Designing a Minibinder for a Micromonospora Anti-Sigma Factor Antagonist

A lone tryptophan sits on a helix at one side of this binding site, in a surface that mixes arginines with small and branched hydrophobic residues. The target is an anti-sigma factor antagonist from Micromonospora, possibly one domain of the full protein, and the binder has 65 residues. All structures and binding effects here are predicted by computation, not measured.

Target sequence: MSVVGARFVVMGQREDRFHVEISVDDHVVDVRATGEVDIATVAAFRSALWSAPARPVLRLDLSGVRVLSAAGVRALVAAHLRIRARGGELVLLRPDPVVVRVLRATGLHRVIPIVDPCADRELVAC

Starting binder: MSAYEVFYRALFYAIREYIKDEKEVERMARFNAELYKEDEEYYKSEEGREEIEEFKRYIEREEAN

A model of the two together, with the target as the first chain:
């Protein structure tokens, strides 16, 4: 088991409908978002992305996100721009089909990489 | 530069990395830049202002090429 760097406090603890877990490595920061990202929770979502330590790759796991509203889309675009501005890369992991449809409707699927983390994880929990 | 112009130009350069049709890039950049008007209060905060400055630095880097 590899635990490297600082662990963040879960940003969504004050929002029953949304929380985040952050795990930091030398080259990658993993951010796992769970719940609903809408106008009521987007501040917590944005804050988590802003507070994540800068690494060459930010992998945002969306497998637990059931709702991604227009506000959530704007937060993703802002995060993408900020990460690209620092020379990094934002990668989206396992967005639910409903979330994929939102990303496609906005065109973001064409500009933010979406990957299948099961191919990158050798463990059973795929 | 206005916040809108910052978002538009930053988005233009970022989208252009993936999409070849410049008319489509322009439309996507404009569409998404207009959406940020709904987040005006966030961009008045310290965190929001830092984000705008990062976008400006990105724009400067892209335009220097």
């Amino acid at each position: 088991m590899s635990v490297v760097g600082a662990r963040f406090v879960v940003m969504g603890q004050r929002e029953d409908r949304f929380h985040v877990e952050i795990s930091v490595d030398d080259h990658v920061v993993d951010v796992r978002a769970t719940g609903e990202v809408d106008i009521a929770t987007v501040a917590a979502f944005r804050s988590a992305l802003w507070s994540a330590p800068a690494r060459p790759v930010l992998r945002l796991d969306l497998s637990g996100v059931r709702v991604l509203s227009a506000a959530g889309v704007r937060a993703l675009v802002a995060a993408h721009l900020r990460i690209r501005a620092r020379g990094g890369e934002l990668v989206l992991l396992r967005p639910d089909p409903v979330v994929v449809r939102v990303l496609r409707a906005t065109g973001l699927h064409r500009v933010i990489p979406i990957v299948d983390p099961c191919a990158d994880r050798e463990l059973v929990a795929c | 530069m206005s916040a809108y112009e910052v978002f538009y130009r930053a988005l233009f350069y970022a989208i252009r990395e993936y999409i070849k049709d410049e008319k489509e890039v322009e439309r996507m950049a404009r569409f998404n830049a207009e959406l940020y008007k709904e987040d005006e209060e966030y961009y008045k905060s310290e965190e929001g202002r830092e984000e705008i400055e990062e976008f400006k630095r990105y724009i400067e880097r892209e335009e220097a090429n």

At the outset, the binder's first helix lies against target V77, L81 and V111, its second reaches R74 and R110, and its fourth covers the tryptophan, W50, and the stretch from A78 to R86. Each candidate carries one mutation in the binder and is compared with the baseline, the best design so far.

Binder L11, in the first helix, rests against target V77 and L81. What does the shorter side chain of L11V do?

Result: The mutation is predicted to be deleterious, and the baseline stands. No reliable pose emerges, so any explanation is tentative, but valine may be too short to reach this hydrophobic pair.

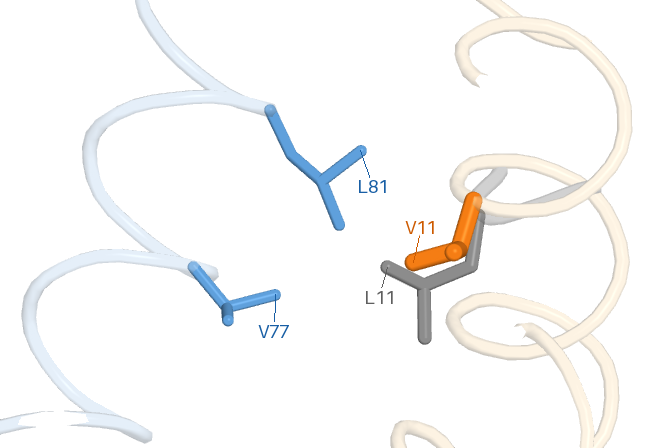
L11V laid onto the earlier design's pose near V77 and L81, with the old side chain gray, the new one orange and target residues blue. Dashes in these pictures mark polar contacts in a single prediction; only those that persist from model to model count as bonds in the text.

In the second helix, binder N32 only grazes target V77 and T106. How does the large aromatic residue of N32Y fare?

Result: It is expected to help greatly, and N32Y enters the baseline. Tyrosine packs against V77 and L108 and hydrogen bonds to the target backbone at T106 and L108. It probably suits this spot because its ring covers hydrophobic surface while its hydroxyl can meet exposed backbone. Elsewhere, binder A14 and Y18 gain contact with target R84 and H80, respectively.

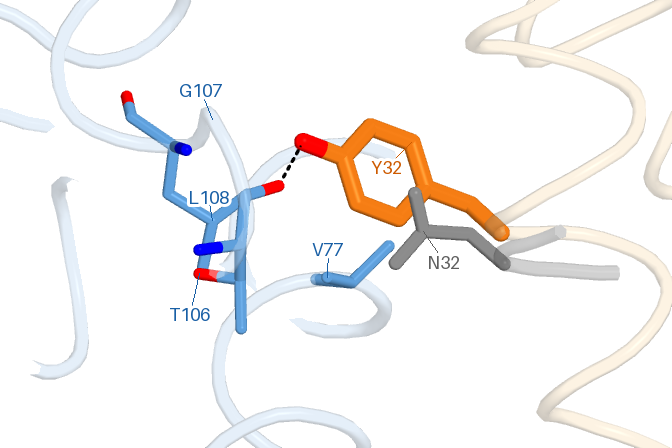
N32Y with target V77, T106, G107 and L108.

Binder E54, in the fourth helix, forms salt bridges with target R82 and R86. Would a tyrosine serve here too, as E54Y?

Result: This candidate is computed to be strongly unfavorable. The ring lies against R82, but the salt bridges are gone. A neutral aromatic seems a poor substitute for a carboxylate between positive charges.

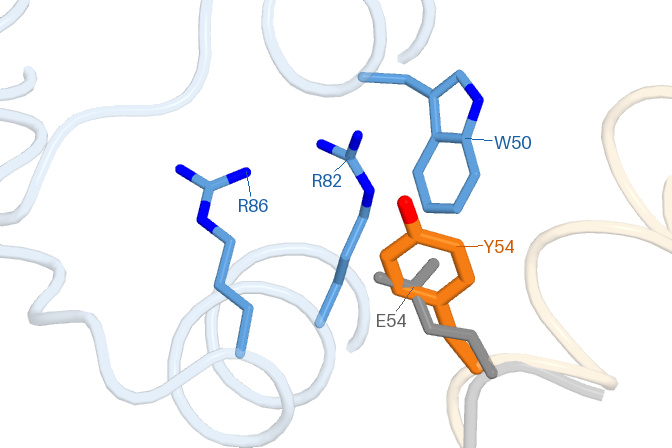
E54Y with target W50, R82 and R86.

One turn along, binder Y58 covers target L81 and A85. What follows when Y58A removes the ring?

Result: The change is predicted to be neutral, and the baseline keeps tyrosine. Alanine still touches A85 but not L81, while new salt bridges join binder D39 to target R46 and binder E62 to target R84. The ring may be dispensable, or these gains may offset its loss.

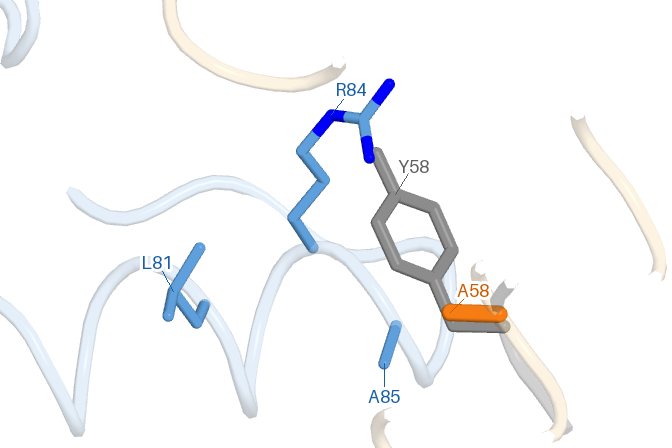
Y58A with target L81, R84 and A85.

Binder A10 sets its methyl group against target L81. What if A10L offers a larger hydrophobic group?

Result: Leucine is expected to hurt badly. It still meets L81, but binder Y58 loses its own contact with that residue, and binder Y18 leaves target H80. The extra bulk plausibly crowds a close fit.

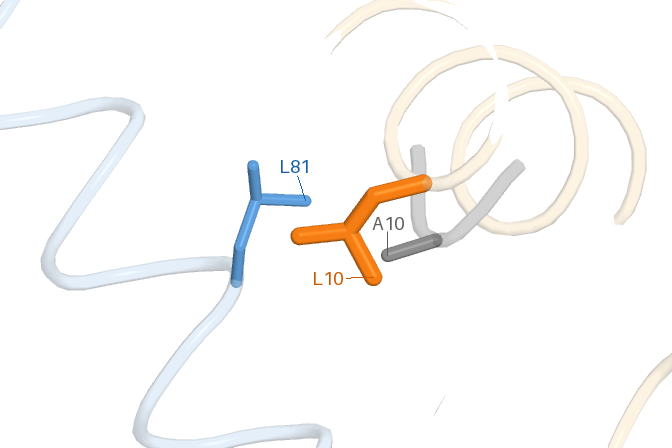
A10L with target L81.

Return to binder Y58, lying over target L81 and A85. How does the smaller, more polar ring of Y58H compare?

Result: Histidine is predicted to be very damaging. It keeps only A85, and binder E54 loses its salt bridge to target R86. Since alanine also gives up L81 without penalty, the disturbed salt bridge is the likelier cause.

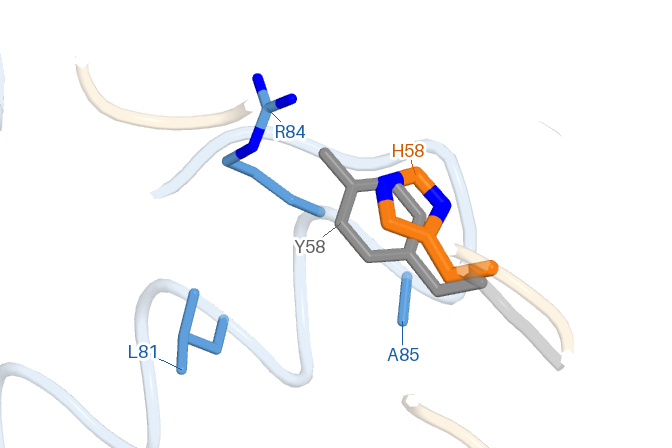
Y58H with target L81, R84 and A85.

Binder F31, in the second helix, makes only glancing contact with target T106. What happens with a flexible, charged residue, F31K?

Result: The mutation is computed to be favorable and is carried forward. Lysine hydrogen bonds to the backbone of T106, and binder E24, M28 and E51 gain contacts with target R110, V111 and R82, respectively. The benefit could come from the new bond or from removing a poorly buried hydrophobic ring.

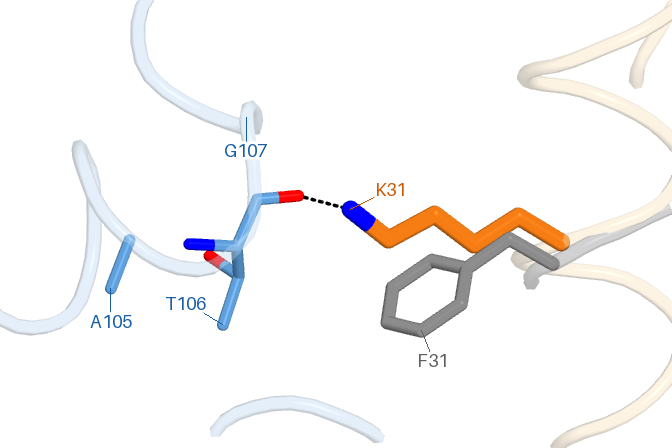
F31K with target A105, T106 and G107.

Binder L35, in the same helix, leans on target R74. What comes of the longer, unbranched side chain of L35M?

Result: A strongly deleterious effect is predicted. Methionine reaches V73 as well as R74, but binder Y18, I19 and E24 lose interactions with target E89, V111 and R110, respectively. The added reach may shift the binder at the expense of distant contacts.

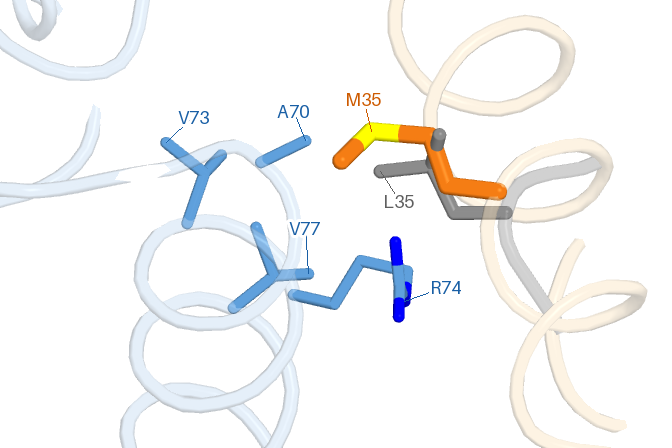
L35M with target A70, V73, R74 and V77.

In the first helix, binder A14 touches target R84. How much does its methyl group matter, as tested by A14G?

Result: Removing it is computed to be highly unfavorable. Glycine makes no lasting contact, and binder I19 and M28 both lose target V111. Glycine also tends to destabilize helices, so packing and helix stability may both suffer.

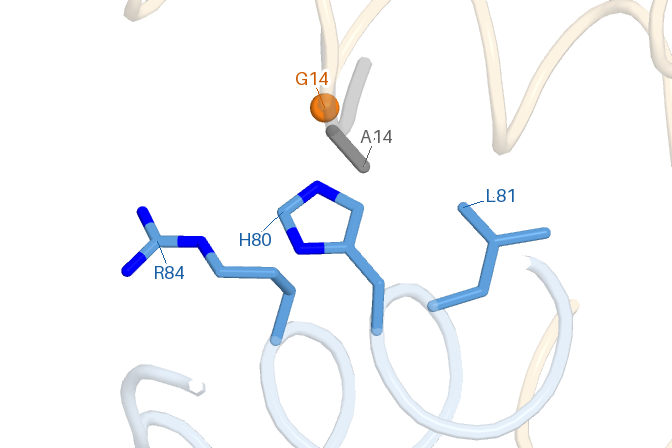
A14G with target H80, L81 and R84.

In the current baseline, binder Y58 touches target L81, R84 and A85. Can a flexible hydrophobic chain take its place in Y58M?

Result: Methionine is expected to hurt severely. It contacts A78 instead, while binder F7 and A10 lose L81 and binder A14 loses R84, which suggests a shifted pose. Given the alanine result, loss of the ring alone cannot explain this.

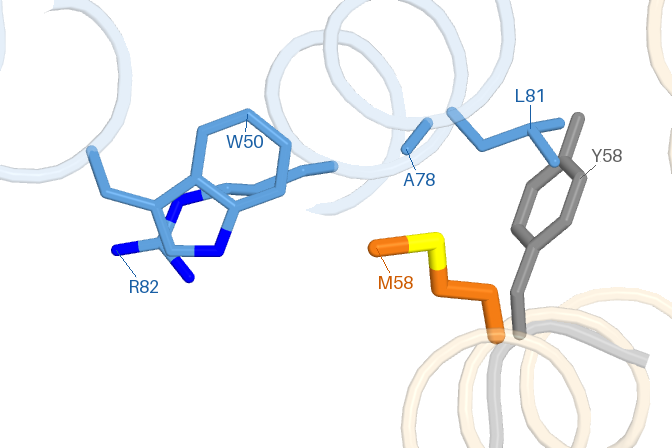
Y58M with target W50, A78, L81 and R82, the old binder laid onto the new pose.

Binder I19, in the loop after the first helix, nestles against target R110 and V111. What does an aromatic ring do there, in I19F?

Result: The candidate is predicted to be deleterious. Phenylalanine keeps both partners, but neighboring binder Y18 loses target H80 and E89, and binder E24 packs no longer against R110. The wider side chain probably displaces its neighbors.

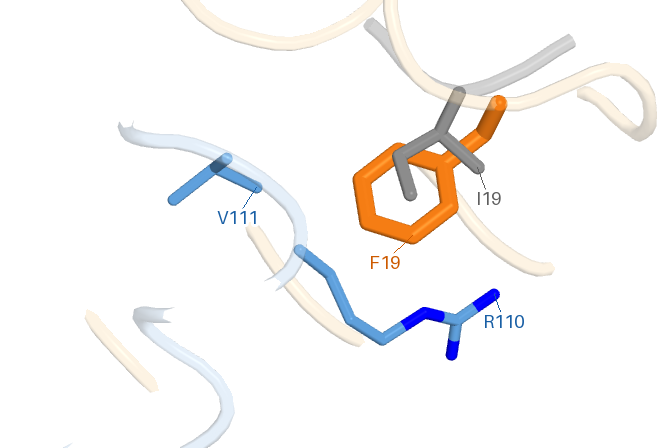
I19F with target R110 and V111.

Binder Y32 now packs against target V77 and L108 and bonds to the backbone from T106 to L108. With K31 in place, what does the reversal Y32N do?

Result: Going back is predicted to be highly damaging. Asparagine retains a hydrogen bond to T106 but loses the hydrophobic packing and the bonds to G107 and L108. This supports the view that tyrosine's size and reach anchor the second helix.

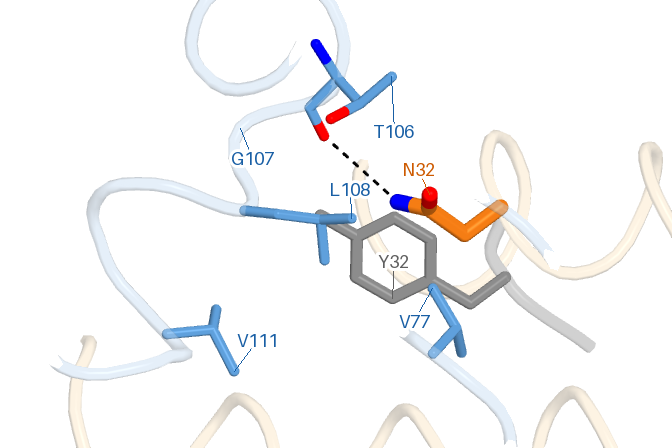
Y32N with target V77, T106, G107, L108 and V111.

Binder Y36, in the second helix, touched target R74, V77 and A78 at the start but has no stable contact in the current baseline. How does Y36L fare?

Result: Leucine is predicted to be advantageous and joins the baseline. It settles against V77 and A78, and binder E38 gains a salt bridge to R74. A compact aliphatic side chain appears to fit this patch better than a long aromatic one, at least with Y32 nearby.

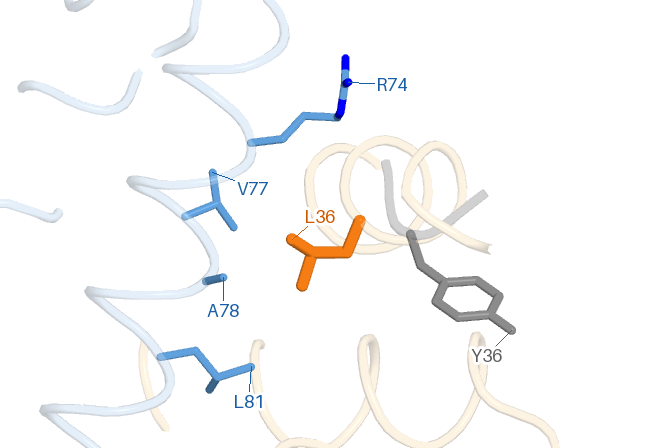
Y36L with target R74, V77, A78 and L81.

Binder D39, in the loop after the second helix, forms salt bridges with target R46 and R74. What is the effect of D39P?

Result: Proline is computed to be unfavorable. It has no consistent target contact, and binder Y42 and E51 lose target R46 and W50, respectively. Either the missing charge or proline's constraint on the loop could be responsible.

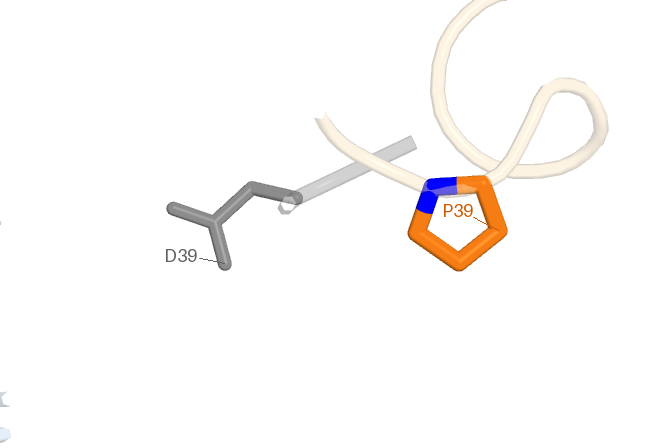
D39P, with the old binder laid onto the new pose and no target residue close enough to draw.

Consider binder A10 again, resting on target L81. What if A10G takes its side chain away?

Result: Glycine is predicted to be tolerated, with no gain, so alanine stays. It hardly reaches L81, while binder L11 picks up target V77 and binder Y58 picks up target R84. Unlike position 14, this position seems able to spare its methyl group.

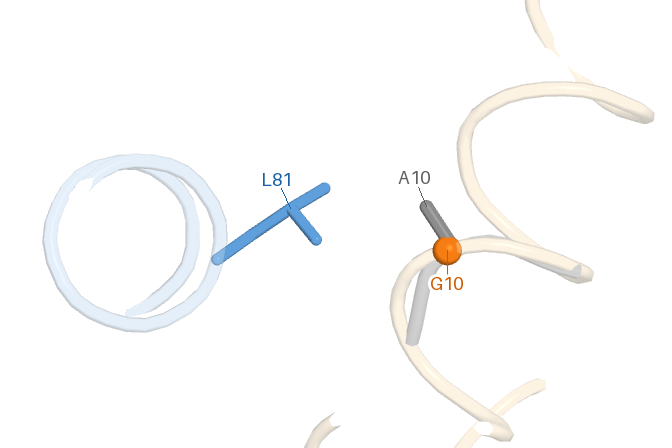
A10G with target L81.

Binder Y18, in the first helix, contacts target H80, V111 and P113 and hydrogen bonds to E89. Where does Y18I leave the design?

Result: The effect is predicted to be neutral, and the baseline is unchanged. Isoleucine keeps only V111. Hydrophobic contact there may be enough, though the contacts do not explain why the other losses cost so little.

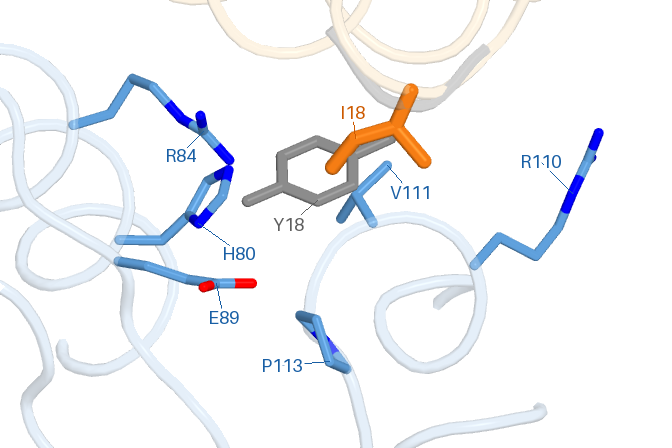
Y18I with target H80, R84, E89, R110, V111 and P113.

Binder K31 lies against target T106 and bonds to its backbone. What does the shorter, uncharged residue of K31N do?

Result: No real change is expected, and lysine remains. Asparagine has no persistent target contact, so the hydrogen bond appears optional. The earlier gain from F31K therefore more likely reflects replacing phenylalanine with a polar residue.

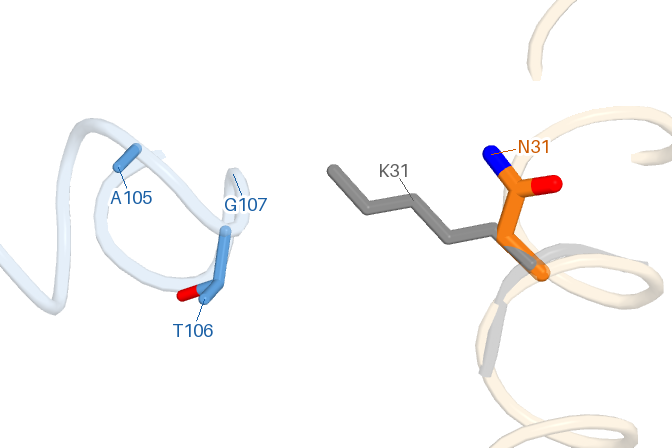
K31N with target A105, T106 and G107.

Binder A10 still faces target L81. How does the long, charged side chain of A10K behave there?

Result: Lysine is computed to be strongly unfavorable, and no dependable pose is found. Taken with the leucine and glycine results, this suggests room for only a small residue. A positive charge near a leucine and several target arginines may add to the cost.

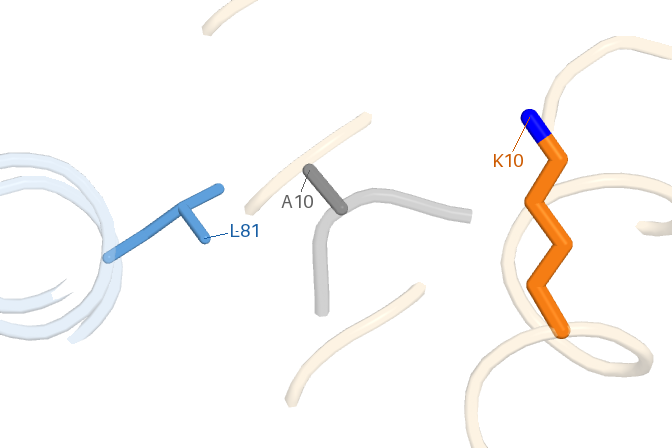
A10K laid onto the earlier design's pose near target L81.

Binder D39 pairs with target R46 and R74. What happens when D39N keeps its shape but removes its charge?

Result: The mutation is predicted to be neutral, so aspartate stays. Asparagine only brushes the arginines, and the salt bridges disappear at little apparent cost. Proline's penalty is thus more plausibly a matter of loop geometry than of charge.

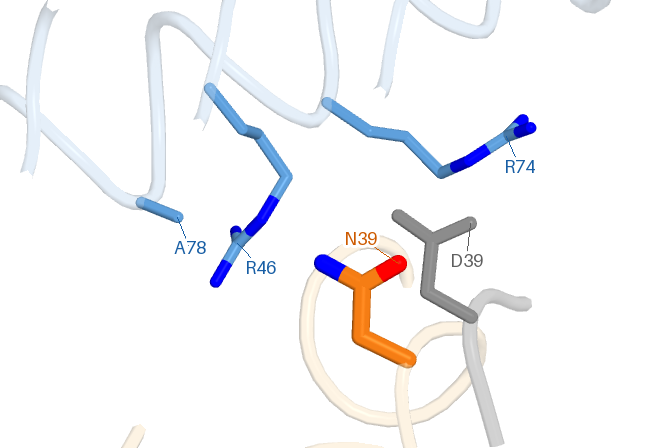
D39N with target R46, R74 and A78.

The best design overall carries N32Y, F31K and Y36L. It is predicted to be far more favorable than the starting binder, and its interface is modelled with confidence.

Final binder: MSAYEVFYRALFYAIREYIKDEKEVERMARKYAELLKEDEEYYKSEEGREEIEEFKRYIEREEAN

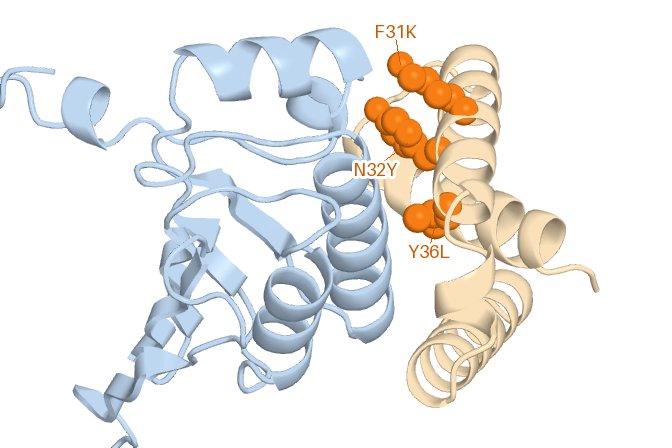
The final complex, with the target pale blue, the binder pale orange and the side chains that differ from the start as orange spheres.

So what does this target want from a binder? The predictions favor, above all, tyrosine at binder position 32, covering target V77 and L108 and bonding to the backbone from T106 to L108. Around it they favor leucine at 36 against target V77 and A78, leucine at 35 against target R74, and a polar residue at 31. Toward target L81 they favor leucine at 11 and a very small residue at 10. Alanine is preferred at 14 against target R84, isoleucine at 19 against target R110 and V111, and glutamate at 54 near target R82 and R86.

The predictions leave some freedom, since binder position 18 accepts isoleucine, 39 accepts asparagine and 58 accepts alanine. They argue against bulk at 10, valine at 11, glycine at 14, phenylalanine at 19, methionine at 35, proline at 39, tyrosine at 54, and histidine or methionine at 58. On this surface, they favor side chains that fit their own patch without disturbing the contacts of the rest of the binder.